Side-chain recognition between a nanobody and an integron cassette protein

A histidine, set between a proline and a leucine, marks one loop of the binding site on a bacterial integron gene cassette protein. Its ring can both pack against a partner and form hydrogen bonds. The binder is a nanobody, whose recognition loops are called CDR1, CDR2 and CDR3. All structures and binding effects described here are computed, and none has been measured.

Target sequence: MNMQLLQDIVEREFPDIISSTVLGEVNELRIFLNDGSFMDVWLSLKLNGRYSYHWERRALDNTVYRHDNAPHLKWQSVSTFPKHYHDGSEGNVTASYISDDPEMAVREFLLFVRETVTLRNE

Starting nanobody: EVQLVESGGGVVQPGGSLRLSCAASGFTIRNYYLYWYRQAAGIERELIASIDDEGDAGYVDSVKGRFTISRDNSENTMYLQMNSLRAEDTGLYYCASEDIFTFGFPDDDFYWGQGTLVTVSS

Modelled complex:
């Protein structure tokens, strides 16, 4: 996946919530959001299909939201394992239904971000 | 140069015990997820144990209660204590490490050892 293409897509489709984006050195994209939070997108170059989509809000309201598929066996009871979702905190882990296609997954997660920020009037 | 080197494999009778070590060099394991995999002849490498940076461990059902993964960050080494060994535990055991969620650090981020052979036979 070309992360610059993903960067262009998110800036074009989500200008209402994004303040800026930065490409990292190894297939990473940081998306700064207007409310002061950010999302980190990482796609492994060494492990096909391994990813992390992390929404960082600890500085705002002490929460984090993340979809990833690292196979931490302590989460093996999650029905979608190795895919799992940290819902509001690192320890609150549930099933992850995010798309396996990174372009679709990032859109899905940014739609969630947009809805969440709108409901909190942020 | 990054290396993971396994040791402690050998031949043991059913019901016996072995302790595997995985020594890291070229990086510190403190900020890494750590894994043990095994590979029997003719099958794909399978994940059997994991331990996160806080020491929380998980195991597949086939080894749970018999195997214990641990880490010693001061010695830069991970271990696998294997008790009550069975013939089906025979295989090549690999350690692996995965960097955790750090935007802007250049490593992608997954390293394999070369493996240590465990043979359980009467």
């Amino acid at each position: 996946m070309n992360m610059q293409l993903l960067q262009d897509i998110v800036e074009r489709e989500f200008p209402d919530i994004i303040s800026s984006t930065v490409l990292g050195e190894v297939n990473e994209l940081r998306i700064f959001l207007n409310d002061g939070s950010f999302m980190d997108v990482w796609l492994s170059l060494k492990l096909n299909g391994r990813y992390s989509y992390h929404w960082e809000r600890r500085a705002l309201d002490n929460t984090v939201y993340r979809h990833d598929n690292a196979p931490h066996l302590k989460w093996q009871s999650v029905s979608t394992f190795p895919k799992h979702y940290h819902d509001g905190s690192e320890g609150n882990v549930t099933a992850s239904y995010i798309s396996d296609d990174p372009e679709m997954a990032v859109r899905e997660f940014l739609l969630f971000v947009r809805e969440t920020v709108t409901l909190r009037n942020e | 140069e990054v290396q993971l080197v396994e040791s402690g494999g050998g031949v043991v009778q059913p019901g016996g015990s072995l302790r595997l070590s995985c020594a890291a060099s070229g990086f510190t394991i403190r900020n890494y997820y750590l894994y043990w995999y095994r590979q029997a002849a003719g099958i794909e490498r399978e994940l059997i144990a994991s331990i996160d940076d806080e020491g929380d461990a998980g195991y597949v059902d086939s080894v749970k209660g018999r195997f214990t993964i641990s880490r010693d960050n001061s010695e830069n080494t991970m271990y696998l204590q294997m008790n009550s060994l069975r013939a089906e535990d025979t295989g090549l055991y690999y350690c692996a490490s995965e960097d955790i969620f750090t935007f802007g650090f250049p490593d992608d981020d997954f390293y394999w050892g070369q493996g240590t052979l465990v043979t359980v036979s009467s």

Numbering runs sequentially along each chain. Each variant is compared with the template, the best design so far, and its swaps are kept only if it ranks higher.

The first variant changes the nanobody's tyrosine 59 to glutamate and phenylalanine 110 to arginine. Tyr59 makes a backbone hydrogen bond to target Gln76, and Phe110 rests on target Leu47. The variant is predicted to bind far more weakly. The pose shifts and both contacts disappear, suggesting that charged side chains substitute poorly for one or both rings.

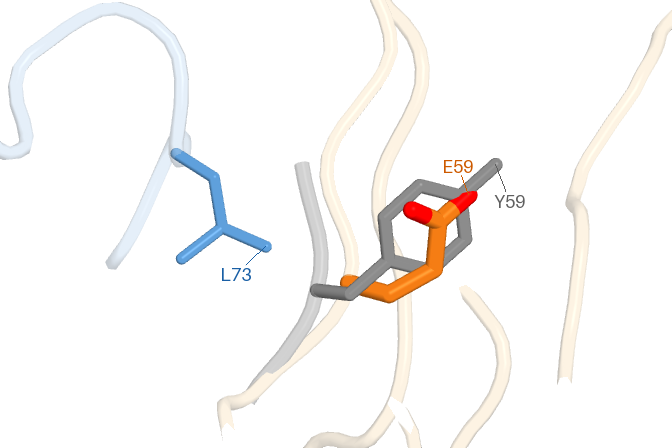
Tyrosine 59 (gray) to glutamate (orange) near target Leu73 (blue), with the old binder laid onto the new pose. In every panel, a dashed line is a polar contact in that particular model; the text counts only contacts that most of the models share.

Glycine 58 to isoleucine is paired with glutamate 98 to alanine. Gly58 in CDR2 grazes target Leu73 and Lys74, while Glu98 in CDR3 forms a salt bridge with target Arg50. The calculation disfavors the pair. The nanobody sits differently, and neither new residue holds a contact. The lost charge pair or the added bulk could be responsible.

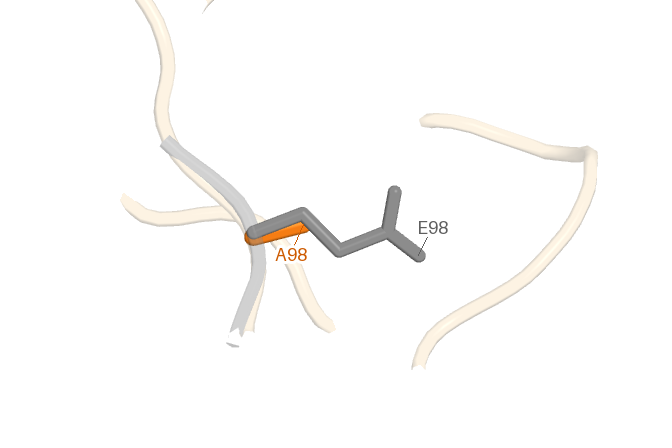
Glutamate 98 to alanine, with the old binder laid onto the new pose.

In CDR3, threonine 102 to glycine and phenylalanine 105 to serine replace residues that only brush target Glu28. This variant comes out ahead in the prediction and becomes the template. The new residues remain peripheral, but binder Ser50 and Asp52 gain hydrogen bonds to the target's loop histidine, His72, while Asp52 gives up a salt bridge to target Lys74. Smaller side chains may let the nanobody settle differently, though the local contacts do not explain the gain.

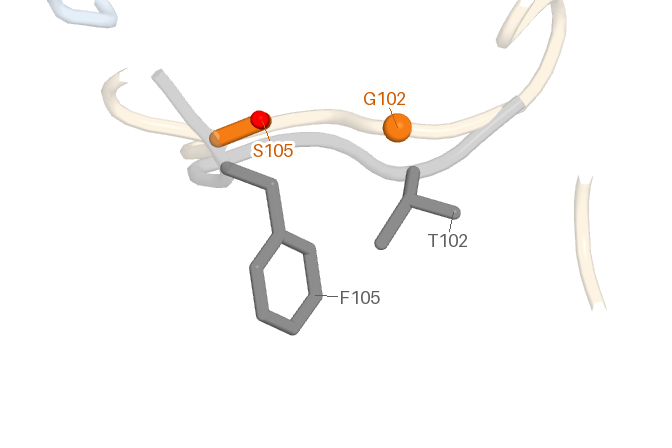
Phenylalanine 105 to serine and threonine 102 to glycine.

Next come serine 50 to phenylalanine and aspartate 108 to asparagine. Ser50 in CDR2 hydrogen-bonds to target His72 and the Leu73 backbone, and Asp108 in CDR3 pairs with target Lys46. The swaps are expected to reduce affinity sharply. No reliable pose emerges, but phenylalanine lacks serine's hydroxyl and may crowd the histidine loop, while asparagine removes a charge.

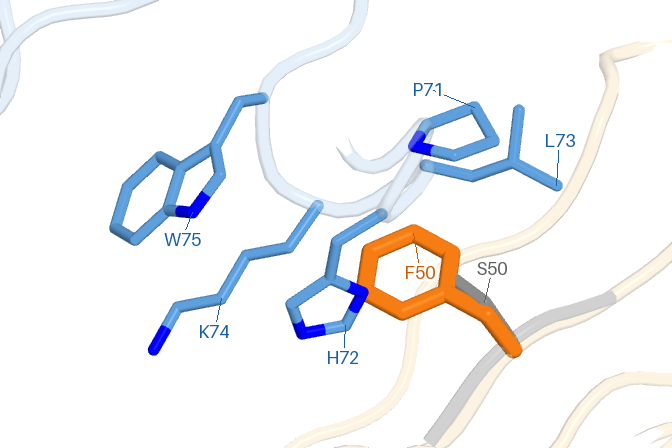
Serine 50 to phenylalanine, laid onto the earlier pose beside target Pro71 through Trp75.

Another variant combines aspartate 52 to threonine with aspartate 108 to tryptophan. The first acid hydrogen-bonds to target His72, and the second bridges to target Lys46. Predicted binding is much weaker. Thr52 still touches the histidine without bonding to it, and Trp108 finds no steady partner. Either lost polar contact could contribute.

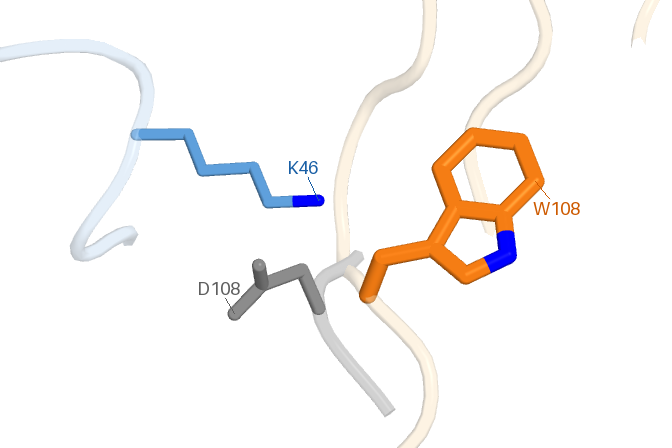
Aspartate 108 to tryptophan, with target Lys46.

Phenylalanine 101 to asparagine and proline 106 to alanine both alter CDR3. Phe101 lies against target Arg66, and Pro106 skims target Glu25 and Val26. The variant comes out behind in the prediction. Ala106 keeps the same light contacts, whereas Asn101 scarcely reaches target His54 and Arg66. A broad ring probably covers this surface better, although proline's stiffness may also matter.

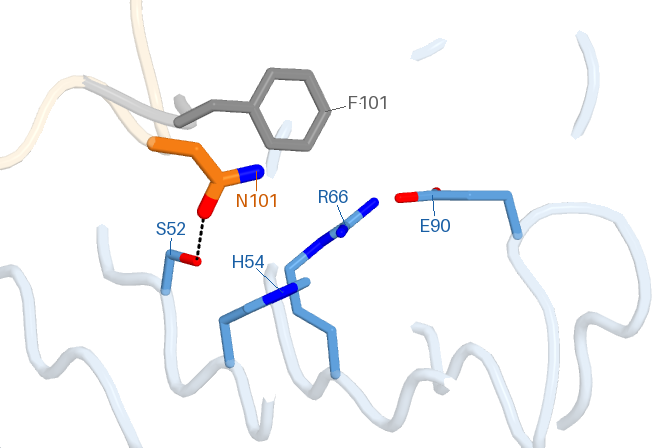
Phenylalanine 101 to asparagine among target Ser52, His54, Arg66 and Glu90.

In the same loop, aspartate 99 to proline accompanies glycine 104 to asparagine. Asp99 has no steady partner, and the Gly104 backbone hydrogen-bonds to target Glu28. The variant is predicted to bind far more tightly, and both swaps join the template. Pro99 packs against target Trp42, while Asn104 merely grazes Glu28. Binder Asp108 leaves target Lys46 and makes a backbone hydrogen bond to Trp42, and binder Asp109 bonds to the Lys46 backbone. Proline plausibly offers the tryptophan a nonpolar surface while restraining CDR3, but the two swaps are not tested apart.

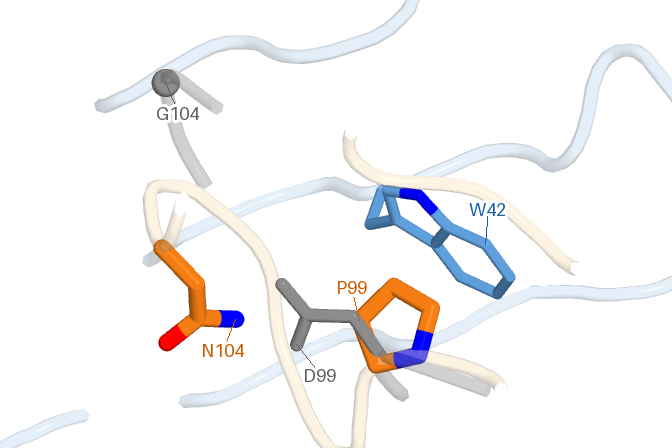
Glycine 104 to asparagine and aspartate 99 to proline, with target Trp42 and the old binder laid onto the new pose.

Tyrosine 35 to arginine is tried with proline 106 to leucine. Tyr35 in CDR1 leans on target Pro71, and Pro106 lightly touches target Glu25. The calculation strongly disfavors this combination. Leu106 makes little contact, and Arg35 still meets Pro71 but lies near target Arg50. Repulsion between the arginines is a likely cost.

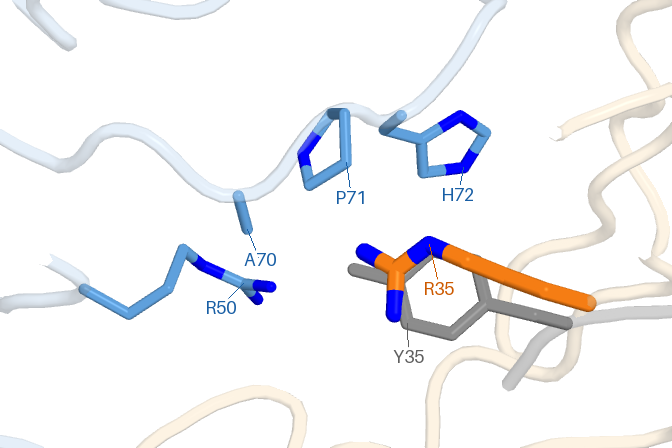
Tyrosine 35 to arginine, with target Arg50, Ala70, Pro71 and His72.

The following swaps are serine 50 to tryptophan and aspartate 109 to glutamate. Ser50 bonds to the histidine loop, and Asp109 to target Ser44 and the backbone of Leu45 and Lys46. Expected affinity falls steeply, and the nanobody cannot be placed with confidence. Tryptophan may be too large, and glutamate's extra carbon may misplace the acid group.

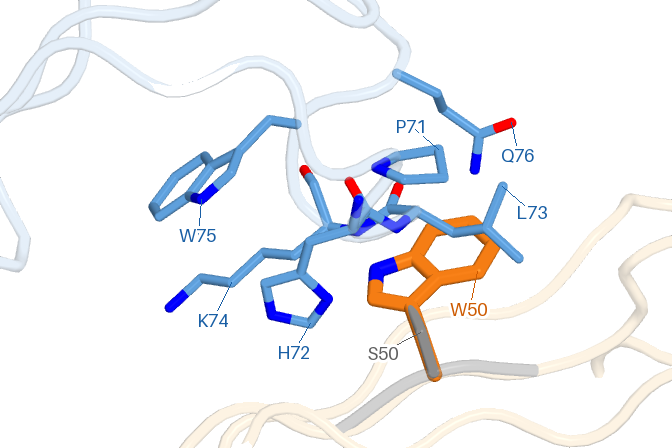
Serine 50 to tryptophan, laid onto the earlier pose beside target Pro71 through Gln76.

Proline 99 to alanine and isoleucine 100 to threonine change adjacent residues. Pro99 meets target Trp42, and the Ile100 backbone hydrogen-bonds to target Ser52. This variant falls far behind in the prediction. Both contacts vanish, as do the bonds from binder Ser50 and Asp52 to target His72. This stretch of CDR3 may therefore help position the rest of the interface.

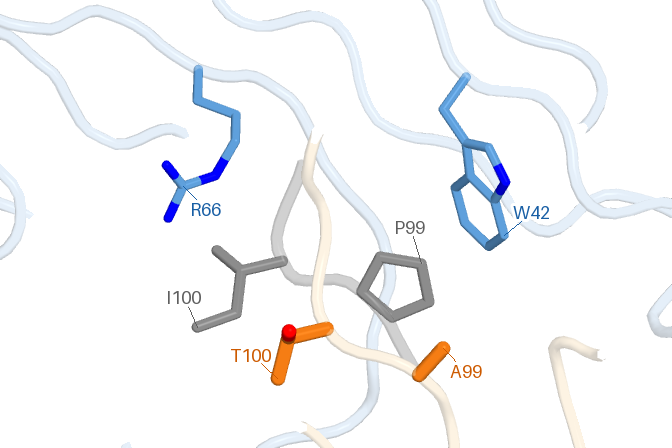
Isoleucine 100 to threonine and proline 99 to alanine, with target Trp42 and Arg66.

Proline 99 to phenylalanine and tyrosine 111 to aspartate replace residues resting on target Trp42 and Lys46, respectively. Much weaker binding is predicted. Asp111 gains a salt bridge to Lys46, but Phe99 only brushes Trp42 and Glu28, and binder Asp109 loses its hold on target Ser44. The new charge pair apparently cannot make up for a poorer fit.

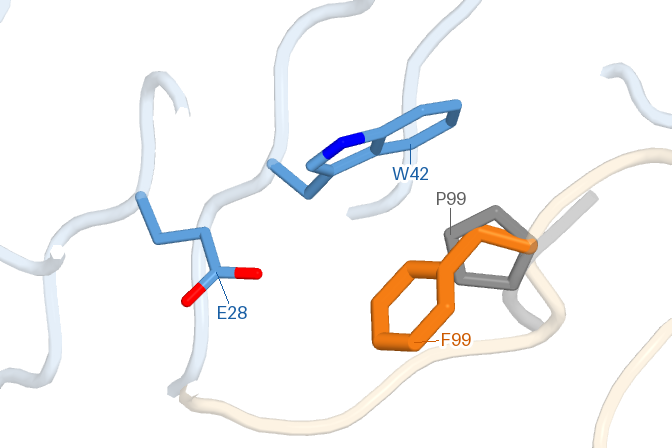
Proline 99 to phenylalanine, with target Glu28 and Trp42.

Tyrosine 33 to aspartate comes with proline 99 to arginine. Tyr33 in CDR1 hydrogen-bonds to target Asp68 and covers Ala70 and His72, while Pro99 sits on target Trp42. The pair is heavily disfavored by the calculation. Asp33 bonds to His72, but binder Ser50 and Asp52 cease to, and Arg99 has no lasting contact. The loss of either ring's packing may unsettle the interface.

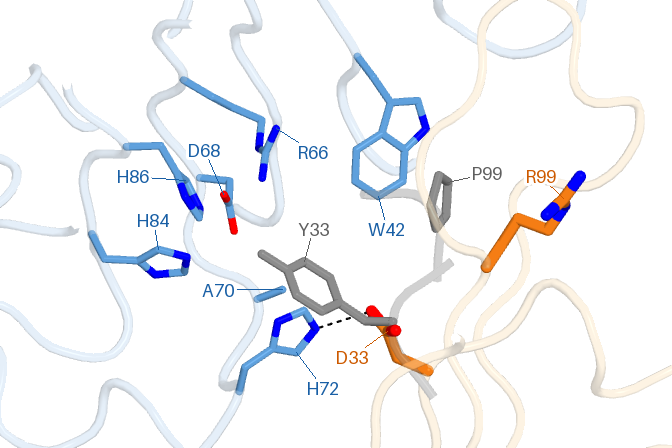
Tyrosine 33 to aspartate and proline 99 to arginine, with target residues including Trp42, Asp68, Ala70 and His72.

Tyrosine 33 to arginine is combined with glycine 58 to tyrosine. Tyr33 engages target Asp68, Ala70 and His72, and Gly58 skirts target His72 through Lys74. The swaps are expected to reduce affinity greatly. With no dependable pose, the cause is uncertain: arginine may fit poorly where the ring lay, or position 58 may lack room.

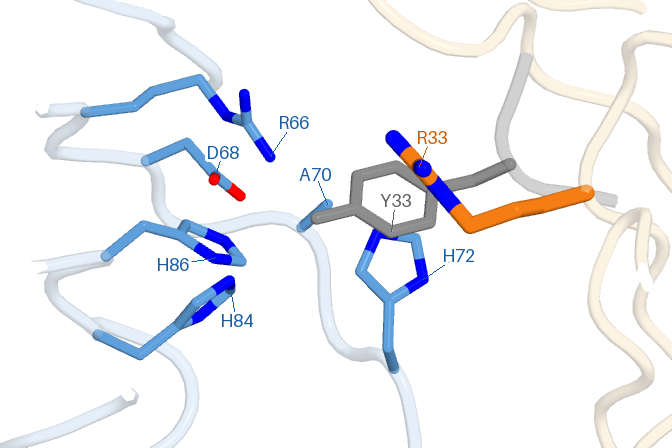
Tyrosine 33 to arginine, with target residues including Arg66, Asp68 and His72.

Aspartate 52 to threonine and proline 99 to phenylalanine alter the partners of target His72 and Trp42, respectively. In the prediction, the variant trails by a wide margin. Thr52 touches the histidine without a hydrogen bond, binder Ser50 and Asp56 lose their bonds to it, and Phe99 holds no contact. Hydrophobicity alone seems unable to reproduce proline's fit.

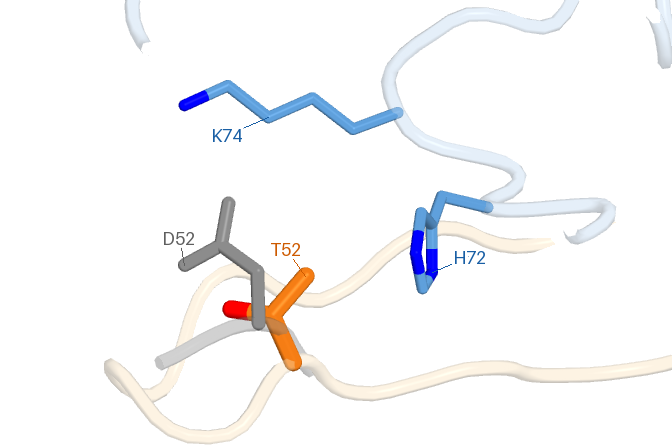
Aspartate 52 to threonine, with target His72 and Lys74.

In CDR2, serine 50 to glycine is paired with tyrosine 59 to phenylalanine. Ser50 bonds to target His72 and Leu73, and the Tyr59 backbone to target Gln76. The variant is predicted to bind far more weakly. Phe59 preserves its backbone bond, but Gly50 only grazes Leu73, and binder Asp52 and Asp56 lose their bonds to His72. The missing serine hydroxyl is the likelier cause, though it is not isolated.

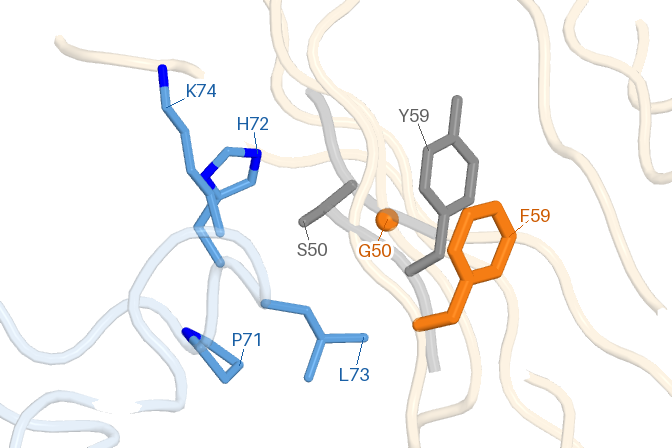
Serine 50 to glycine and tyrosine 59 to phenylalanine, with target Pro71 through Lys74.

The best design overall carries aspartate 99 to proline, threonine 102 to glycine, glycine 104 to asparagine and phenylalanine 105 to serine. It has a confidently modelled interface and is predicted to bind far more tightly than the start.

Final nanobody: EVQLVESGGGVVQPGGSLRLSCAASGFTIRNYYLYWYRQAAGIERELIASIDDEGDAGYVDSVKGRFTISRDNSENTMYLQMNSLRAEDTGLYYCASEPIFGFNSPDDDFYWGQGTLVTVSS

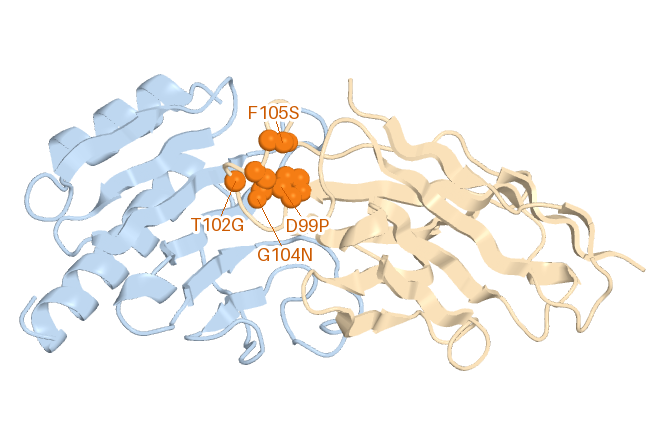
The final complex, with the target pale blue, the nanobody pale orange and the changed side chains as orange spheres.

The predictions favor a binder that holds both the histidine loop and the surface around target Trp42, although paired swaps leave individual preferences tentative. Around target His72, they favor tyrosines at binder positions 33 and 35, a small hydroxyl at 50, aspartate at 52 and glycine at 58. In CDR3, they favor an acid at 98 for target Arg50, proline at 99 for Trp42, isoleucine at 100, small residues at 102 and 105, and aspartate at 109 for target Ser44 through Lys46. Aromatic rings at 101, 110 and 111 supply packing, as does the unvaried Phe103 across target Glu28 through Arg30. The calculations weigh against bulk at 50 or 58, positive charge near target Arg50, and trading a well-seated ring for a charged group, even one that gains a salt bridge.